Side-chain changes in an antibody Fv against a Streptomyces peptidase M41 domain-containing protein

The target was a peptidase M41 domain-containing protein from Streptomyces, possibly a single domain of it: MTRRLLAEHEAAHAVVAAHYGQTVDSIRVGQQQGETRYSGTATPREHAAISAAGDLFNRELGTVRYEDFGCGDLADIEREHGLHALWRANRDARAVLVGQRQLVLDLADRLMDTPVLQLG

The starting Fv, numbered sequentially along its heavy (H:) and light (L:) chains, was: VH: QVQLVQSGAEVKKPGASVKVSCKAFGYIFTNYAIHWVRQAPGQGLEWVGWIVPQFDLARYAQKFQGRVTMTRDTSISTAYMELSRLRSDDTAVYYCARTLGGGPNGSLAYWGQGTMVTVSS VL: DIQMTQSPSSVSASVGDRVTIACQASQSIGYNLNWYQQRPGKAPQLLIYKANTLQSGVPSRFSGSGSGTDFTLTINSLQPEDFATYYCQQEYGATLTFGGGTKLEIK

Here is the predicted structure of the unmutated complex.
């Protein structure tokens, strides 16, 4: 995954988490992996939507061609909650991210320059 | 009701810096972007930049890149704009404004009262 | 940056008149156009967003139209409080830009 893909991926997690009223504590974009840490009282359905956000953004809304290999976030949702929950998590995340696309891109731009953001 | 209250007027010499504050009331500060817009005497509106408090994320107009810094203190619901290396043509009223919706792009629905910054030798 | 051109720069009109103000973008911005009113000595106030939607509390004599590059603000029956400066503003790009303003004066 390129650094840009990873930055957009993690920014999407952060934006959906904030949408559900979570405190985003930090965002990290490393060489091969990233991390978005958040805290709060999100419901299981909201957690699933947050988890789906990264790959959904890369696949449907991103600026970089997404290569369609398996993803840990989506596998985690399916493993924990079943295929119905995966479909719903994608739908929920899409509803948020379509309206917030530019915010994700701006946050990704910041992560390209500052790969570790401490926010919380 | 939503209200933005700005710091008082400033008189500065060329080369100095100014930091204007914008305290938010009546809404959850981290849910909305704050824009800064200035207006020189007798002139139109000029966008300076925005900050999204939730992410400490800012974007500036190209004209101000390198001279402006936008920050916030979420504990007191306050946004700041600092403009450095002041010139006489930076003399203007500086407004903060909140977006109608949650993202940084959007219409500016709520405005502060403005802060006059005068730069003169 | 997307350049916004307003015309006319000023207009003289009487109470009861119909006035139109034009705004042109240097590229297509869809419906991403806002209108503001600024009375002397006051902060601007949002009148219309997304080209044609009135902000809460704005009188129905105000209307907006257009899309793409060409936009119009119309005031159907001028009232004394409408004598002010009007600005358009685009929100399509990564940055915001305002038109140069149109000052509406009493004839």
């Amino acid at each position: 995954m390129t650094r840009r893909l990873l930055a957009e991926h993690e920014a999407a997690h952060a934006v959906v988490a904030a949408h559900y009223g979570q405190t985003v504590d930090s965002i990290r974009v490393g060489q091969q992996q990233g991390e978005t840490r958040y805290s709060g009282t999100a419901t299981p359905r909201e957690h699933a939507a947050i988890s789906a956000a990264g790959d959904l953004f890369n696949r449907e809304l991103g600026t970089v061609r997404y290569e369609d290999f398996g993803c840990g976030d989506l596998a985690d949702i399916e493993r924990e909650h079943g295929l119905h929950a995966l479909w719903r998590a994608n739908r929920d995340a899409r509803a948020v991210l379509v309206g917030q696309r530019q915010l994700v891109l701006d946050l990704a731009d910041r992560l390209m320059d500052t790969p570790v953001l401490q926010l919380g | 009701q939503v209200q933005l209250v700005q710091s008082g007027a400033e008189v500065k010499k060329p080369g100095a810096s100014v930091k204007v504050s914008c305290k938010a009331f009546g809404y959850i500060f981290t849910n909305y972007a704050i824009h800064w817009v200035r207006q020189a005497p007798g002139q139109g509106l000029e966008w300076v930049g925005w900050i999204v408090p939730q992410f400490d994320l800012a974007r500036y107009a190209q004209k101000f890149q390198g001279r402006v810094t936008m920050t916030r203190d979420t504990s007191i619901s306050t946004a700041y704009m600092e403009l450095s290396r002041l010139r006489s043509d930076d003399t203007a009223v500086y407004y903060c404004a909140r977006t109608l919706g949650g993202g940084p792009n959007g219409s500016l629905a709520y405005w502060g009262q403005g802060t006059m910054v005068t730069v003169s030798s | 940056d997307i350049q916004m051109t307003q015309s006319p720069s000023s207009v003289s009109a009487s109470v009861g008149d119909r006035v139109t103000i034009a705004c042109q973008a240097s590229q297509s911005i869809g419906y991403n156009l806002n209108w503001y009113q600024q009375r002397p000595g006051k902060a601007p106030q949002l009148l219309i967003y997304k080209a044609n939607t009135l902000q809460s509390g704005v009188p129905s004599r105000f209307s907006g139209s257009g899309s793409g590059t060409d936009f119009t603000l119309t005031i159907n029956s001028l009232q004394p409080e409408d004598f002010a400066t009007y600005y358009c503003q685009q929100e399509y790009g990564a940055t915001l830009t305002f038109g140069g303003g149109t000052k509406l004066e009493i004839k």

All structures were computer models, and the effects on binding were predicted from them rather than measured.

The first design made the change H:Phe55→Tyr. The phenylalanine, in CDR-H2, lay against target Ala14, Val15, Ala18, Val24, Leu103 and Leu107. The variant was predicted to bind far less strongly than the start, which was retained. It could not be placed reliably on the target, perhaps because this hydrophobic pocket offered the added hydroxyl neither room nor a partner.

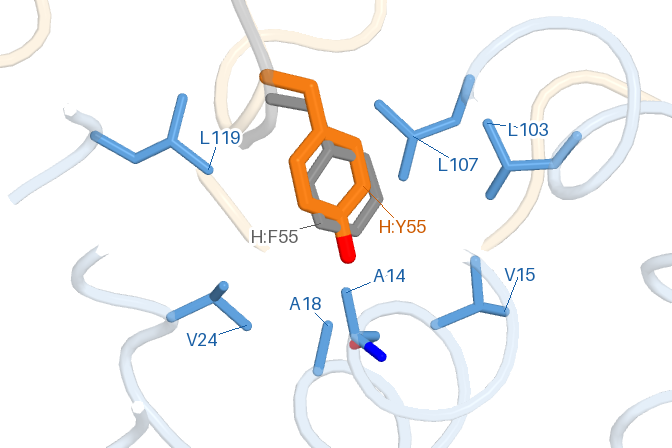
H:Phe55→Tyr, with the old side chain gray, the new one orange, and target residues including Ala14, Val24 and Leu107 blue. The close-ups each come from a single predicted structure, whose polar contacts are dashed; the text counts only contacts that most of the models share.

Next came L:Tyr92→Ile, at a CDR-L3 residue with no lasting target contact. Swapped into the starting design, the change boosted predicted binding and was carried forward. Isoleucine made no lasting contact either, so the contacts did not explain the gain.

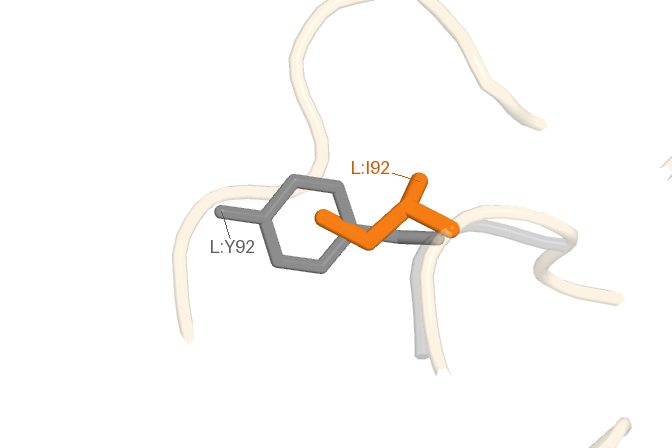
L:Tyr92→Ile, with the old binder laid onto the new pose and no target residue near enough to draw.

H:Asp56→Glu lengthened a residue whose backbone hydrogen-bonded to target Arg110. The modeling suggested that this greatly loosened binding relative to the best design so far, and aspartate stayed. No dependable binding arrangement emerged. Since the charge was preserved, the shorter side chain may have mattered for the shape of the loop.

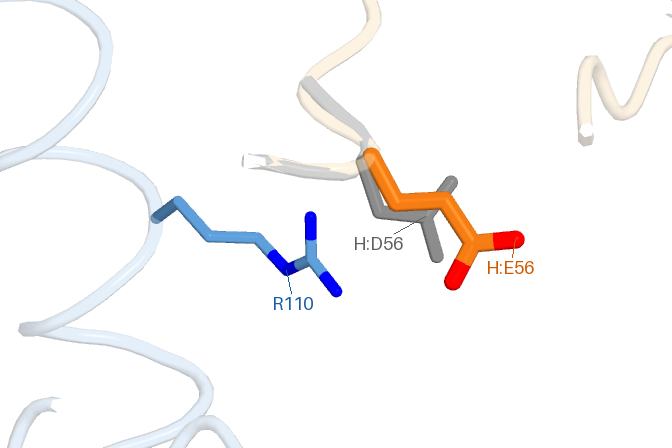
H:Asp56→Glu beside target Arg110.

H:Phe55→Tyr was then tried with L:Ile92 in place, where the phenylalanine touched target Ala14, Val15, Ala18, Val24 and Leu107. The substitution sharply reduced predicted affinity and was dropped. The placement was again uncertain, consistent with a pocket unsuited to a hydroxyl in either background.

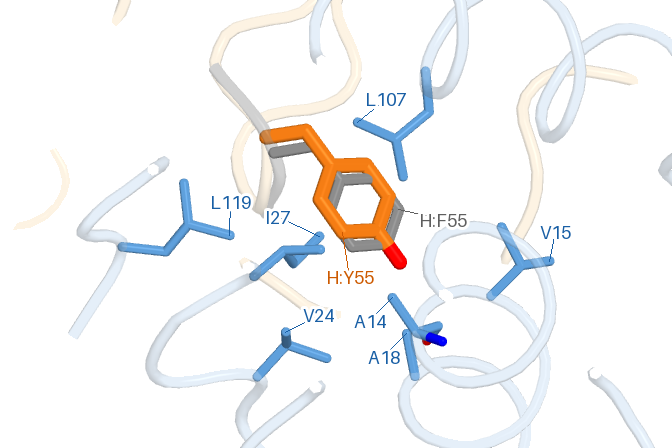
H:Phe55→Tyr among target residues including Val15, Val24, Ile27 and Leu107.

In H:Trp50→Phe/H:Val52→Ile, the original tryptophan only grazed target Asp106, and the valine grazed target Leu103. For this variant, computed binding deteriorated, and neither change was kept. H:Phe50 had no persistent contact, while H:Ile52 still just brushed Leu103. The H:Phe55 backbone gained a hydrogen bond to target Arg110, and H:Arg59 met target Gln102 but lost a salt bridge to target Asp109. The loop may have shifted unfavorably, though neither change could be blamed alone.

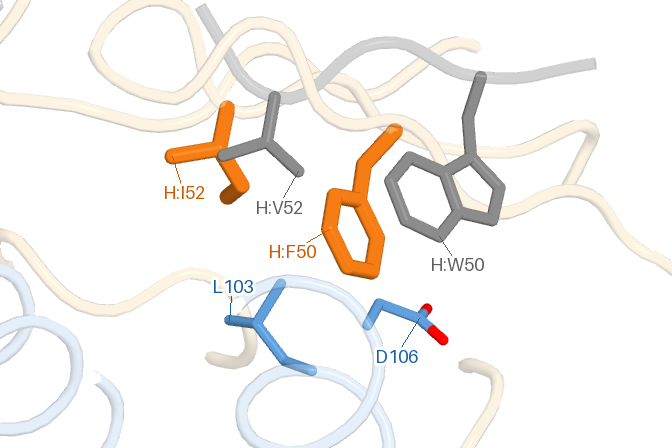
H:Trp50→Phe/H:Val52→Ile with target Leu103 and Asp106.

H:Phe55→Arg replaced the ring that sat among the target's alanines, valines and Leu107. The variant was expected to bind much less strongly than the best design so far and was discarded. Its position on the target was unresolved. Burying a charge means stripping away its water, a cost these nonpolar side chains probably could not repay.

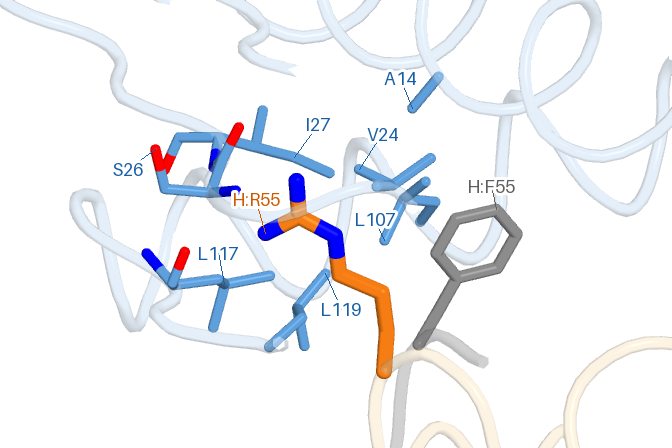
H:Phe55→Arg laid onto the earlier design's pose, near target Ala14, Val24, Ser26 and Leu107.

H:Phe55→His/H:Arg59→His altered the same ring together with an arginine that formed salt bridges to target Asp106 and Asp109. Introduced into the best design so far, the pair severely impaired predicted binding and was rejected. No trustworthy complex resulted. Histidine was plausibly too polar for the pocket, and shorter and less charged than arginine, but the two effects were not separated.

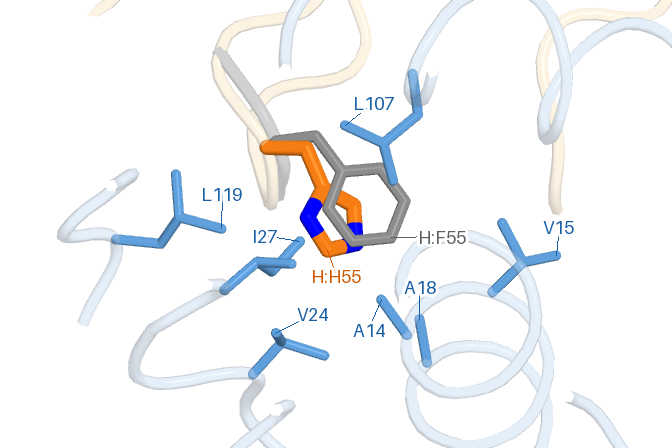
H:Phe55→His laid onto the earlier design's pose, near target Val15, Ala18, Val24 and Leu107.

H:Arg59→Thr changed only the arginine, which rested on target Asp106 and paired with both aspartates. The modeled complex suggested looser binding, so arginine remained. Threonine held no contact, although H:Val52 settled on target Leu103 and H:Gln54 lay against target Val24, hydrogen-bonding to its backbone. These gains apparently did not make up for the lost salt bridges.

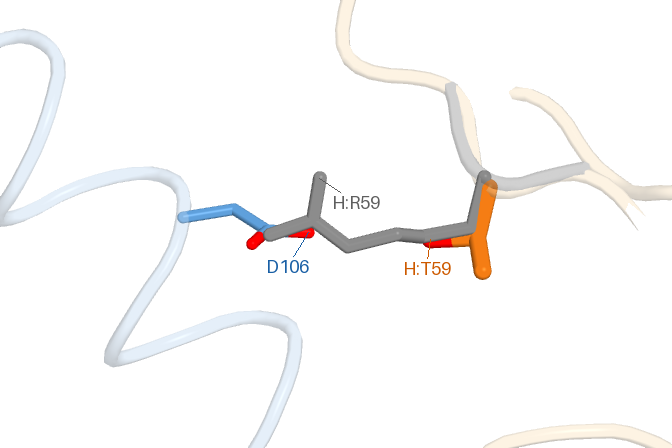
H:Arg59→Thr and target Asp106, with the old binder laid onto the new pose.

H:Trp50→Arg/H:Asp56→Gln involved the light touch on target Asp106 and the backbone hydrogen bond to target Arg110. The double substitution reduced predicted affinity and was set aside. The model was too uncertain to assign new contacts. Losing H:Asp56 may again have disturbed the loop, but the arginine could also have contributed.

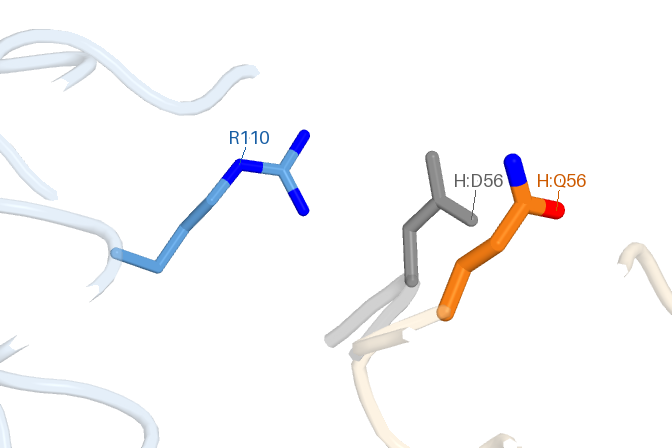
H:Asp56→Gln beside target Arg110.

L:Glu91→Asp shortened a CDR-L3 side chain that had no stable contact with the target. For this variant, predicted binding improved greatly, and it became the best design so far. The aspartate made no stable contact itself, but H:Trp50 now rested on target Leu103, and H:Phe55 reached target Leu119 and gained a backbone hydrogen bond to target Arg110. H:Arg59 lost its bridge to target Asp109. The benefit was probably indirect, perhaps through a reseating of the heavy-chain loops.

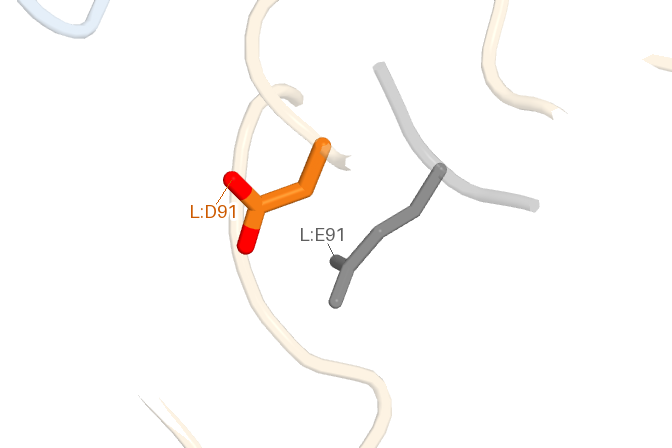
L:Glu91→Asp, with no target residue near enough to draw.

H:Asp56→Gly/H:Asn105→Asp replaced two residues whose backbones hydrogen-bonded to target Arg110 and Gln100, respectively. The variant was predicted to bind far less strongly and was not kept. It found no convincing placement. Glycine may have made CDR-H2 too flexible, or the new charge may have suited CDR-H3 poorly.

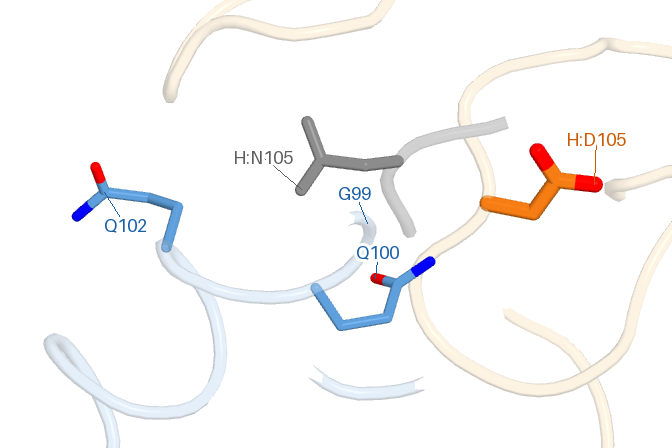
H:Asn105→Asp laid onto the earlier design's pose, with target Gly99, Gln100 and Gln102.

In H:Thr30→Lys/H:Arg59→Ser, the CDR-H1 threonine had no regular contact, while the arginine touched target Gln102 and formed a salt bridge to target Asp106. Swapped into the best design so far, the pair boosted computed binding, and both changes were carried forward. H:Lys30 hydrogen-bonded to the backbone of target Leu119, and neighboring H:Asn31 gained hydrogen bonds to target Thr23 and the backbone of target Gly21. H:Ser59 had no regular contact. H:Phe55 left target Leu103, L:Ala94 left target Gln102, and H:Asn105 lost its hydrogen bond to target Gln100. The new CDR-H1 bonds, helped by lysine's reach, plausibly outweighed these losses, though neither change was tested alone.

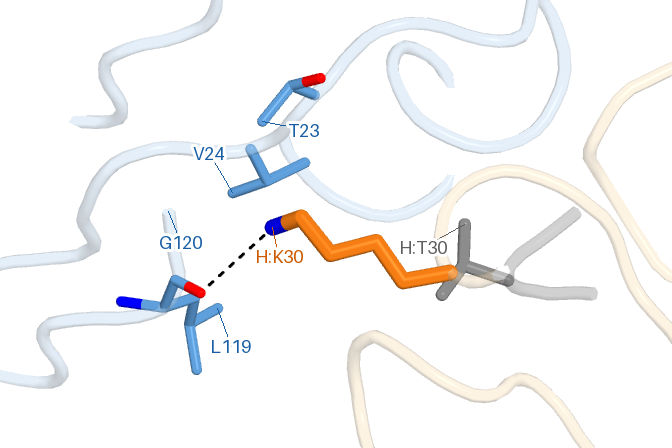
H:Thr30→Lys with target Thr23, Val24, Leu119 and Gly120.

H:Gly102→Tyr added a ring where CDR-H3 made a backbone-to-backbone hydrogen bond with target His19. The modeled complex suggested much looser binding, and glycine was retained. Tyrosine lay against His19 in place of that bond, and although L:Ala94 regained target Gln102, H:Asn31 lost its hold on target Gly21 and Thr23. The bulk likely prevented the close approach that glycine allowed.

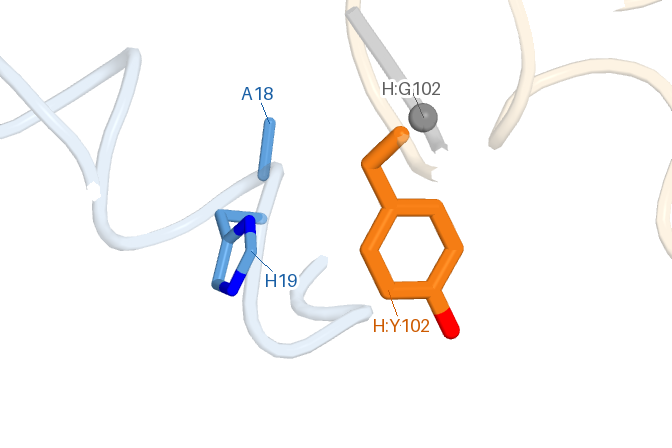
H:Gly102→Tyr with target Ala18 and His19, the old binder laid onto the new pose.

In H:Trp50→Thr/H:Gln54→Phe, the tryptophan had rested on target Leu103, and the glutamine had hydrogen-bonded to the backbones of target Gln22 and Val24. The substitutions greatly reduced predicted affinity and were dropped. No reliable complex was obtained. Phenylalanine's side chain cannot form those bonds and threonine covers less surface, so either could have been responsible.

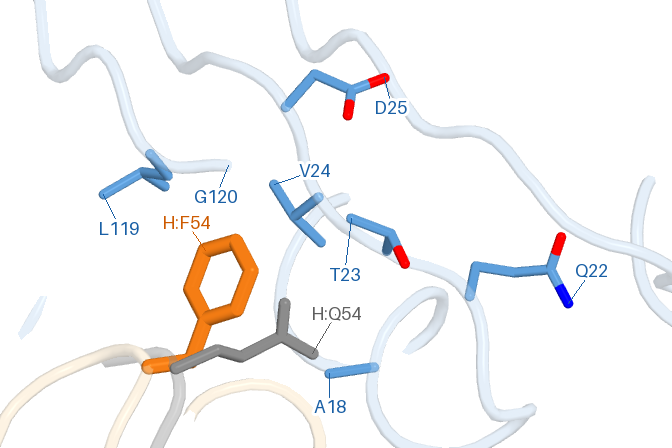
H:Gln54→Phe near target residues including Gln22, Thr23 and Val24.

The best design overall carried H:Thr30→Lys/H:Arg59→Ser/L:Glu91→Asp/L:Tyr92→Ile. It had a confidently modeled interface and was predicted to bind far better than the start. Its sequence was: VH: QVQLVQSGAEVKKPGASVKVSCKAFGYIFKNYAIHWVRQAPGQGLEWVGWIVPQFDLASYAQKFQGRVTMTRDTSISTAYMELSRLRSDDTAVYYCARTLGGGPNGSLAYWGQGTMVTVSS VL: DIQMTQSPSSVSASVGDRVTIACQASQSIGYNLNWYQQRPGKAPQLLIYKANTLQSGVPSRFSGSGSGTDFTLTINSLQPEDFATYYCQQDIGATLTFGGGTKLEIK

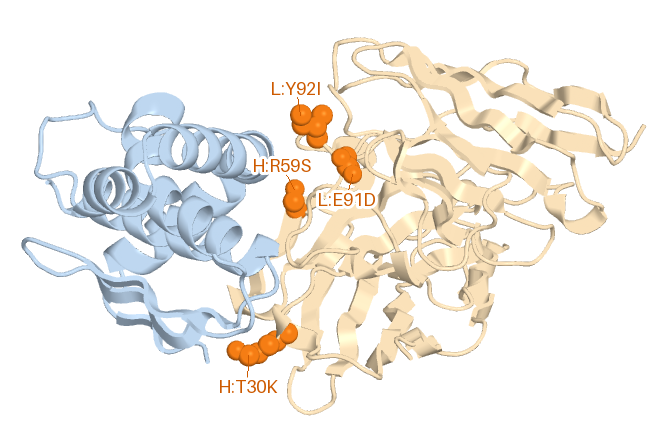
The final complex, with the target pale blue, the binder pale orange, and side chains that differ from the start as orange spheres.

The predictions favored, above all, a nonpolar ring at H:Phe55, seated among target Ala14, Val15, Ala18, Val24, Leu107 and Leu119, while H:Trp50, H:Val52, H:Leu57 and H:Pro104 covered target Leu103. Around this core they favored hydrogen bonds to the target backbone, from the polar side chains of H:Lys30, H:Asn31 and H:Gln54 and from the compact H:Gly102. They also preferred H:Asp56, L:Asp91 and L:Ile92, probably for indirect reasons, whereas the salt bridging of H:Arg59 was dispensable when H:Lys30 came in with its replacement. They disfavored polar or charged replacements for H:Phe55, a longer acid at H:Asp56, and bulk at H:Gly102.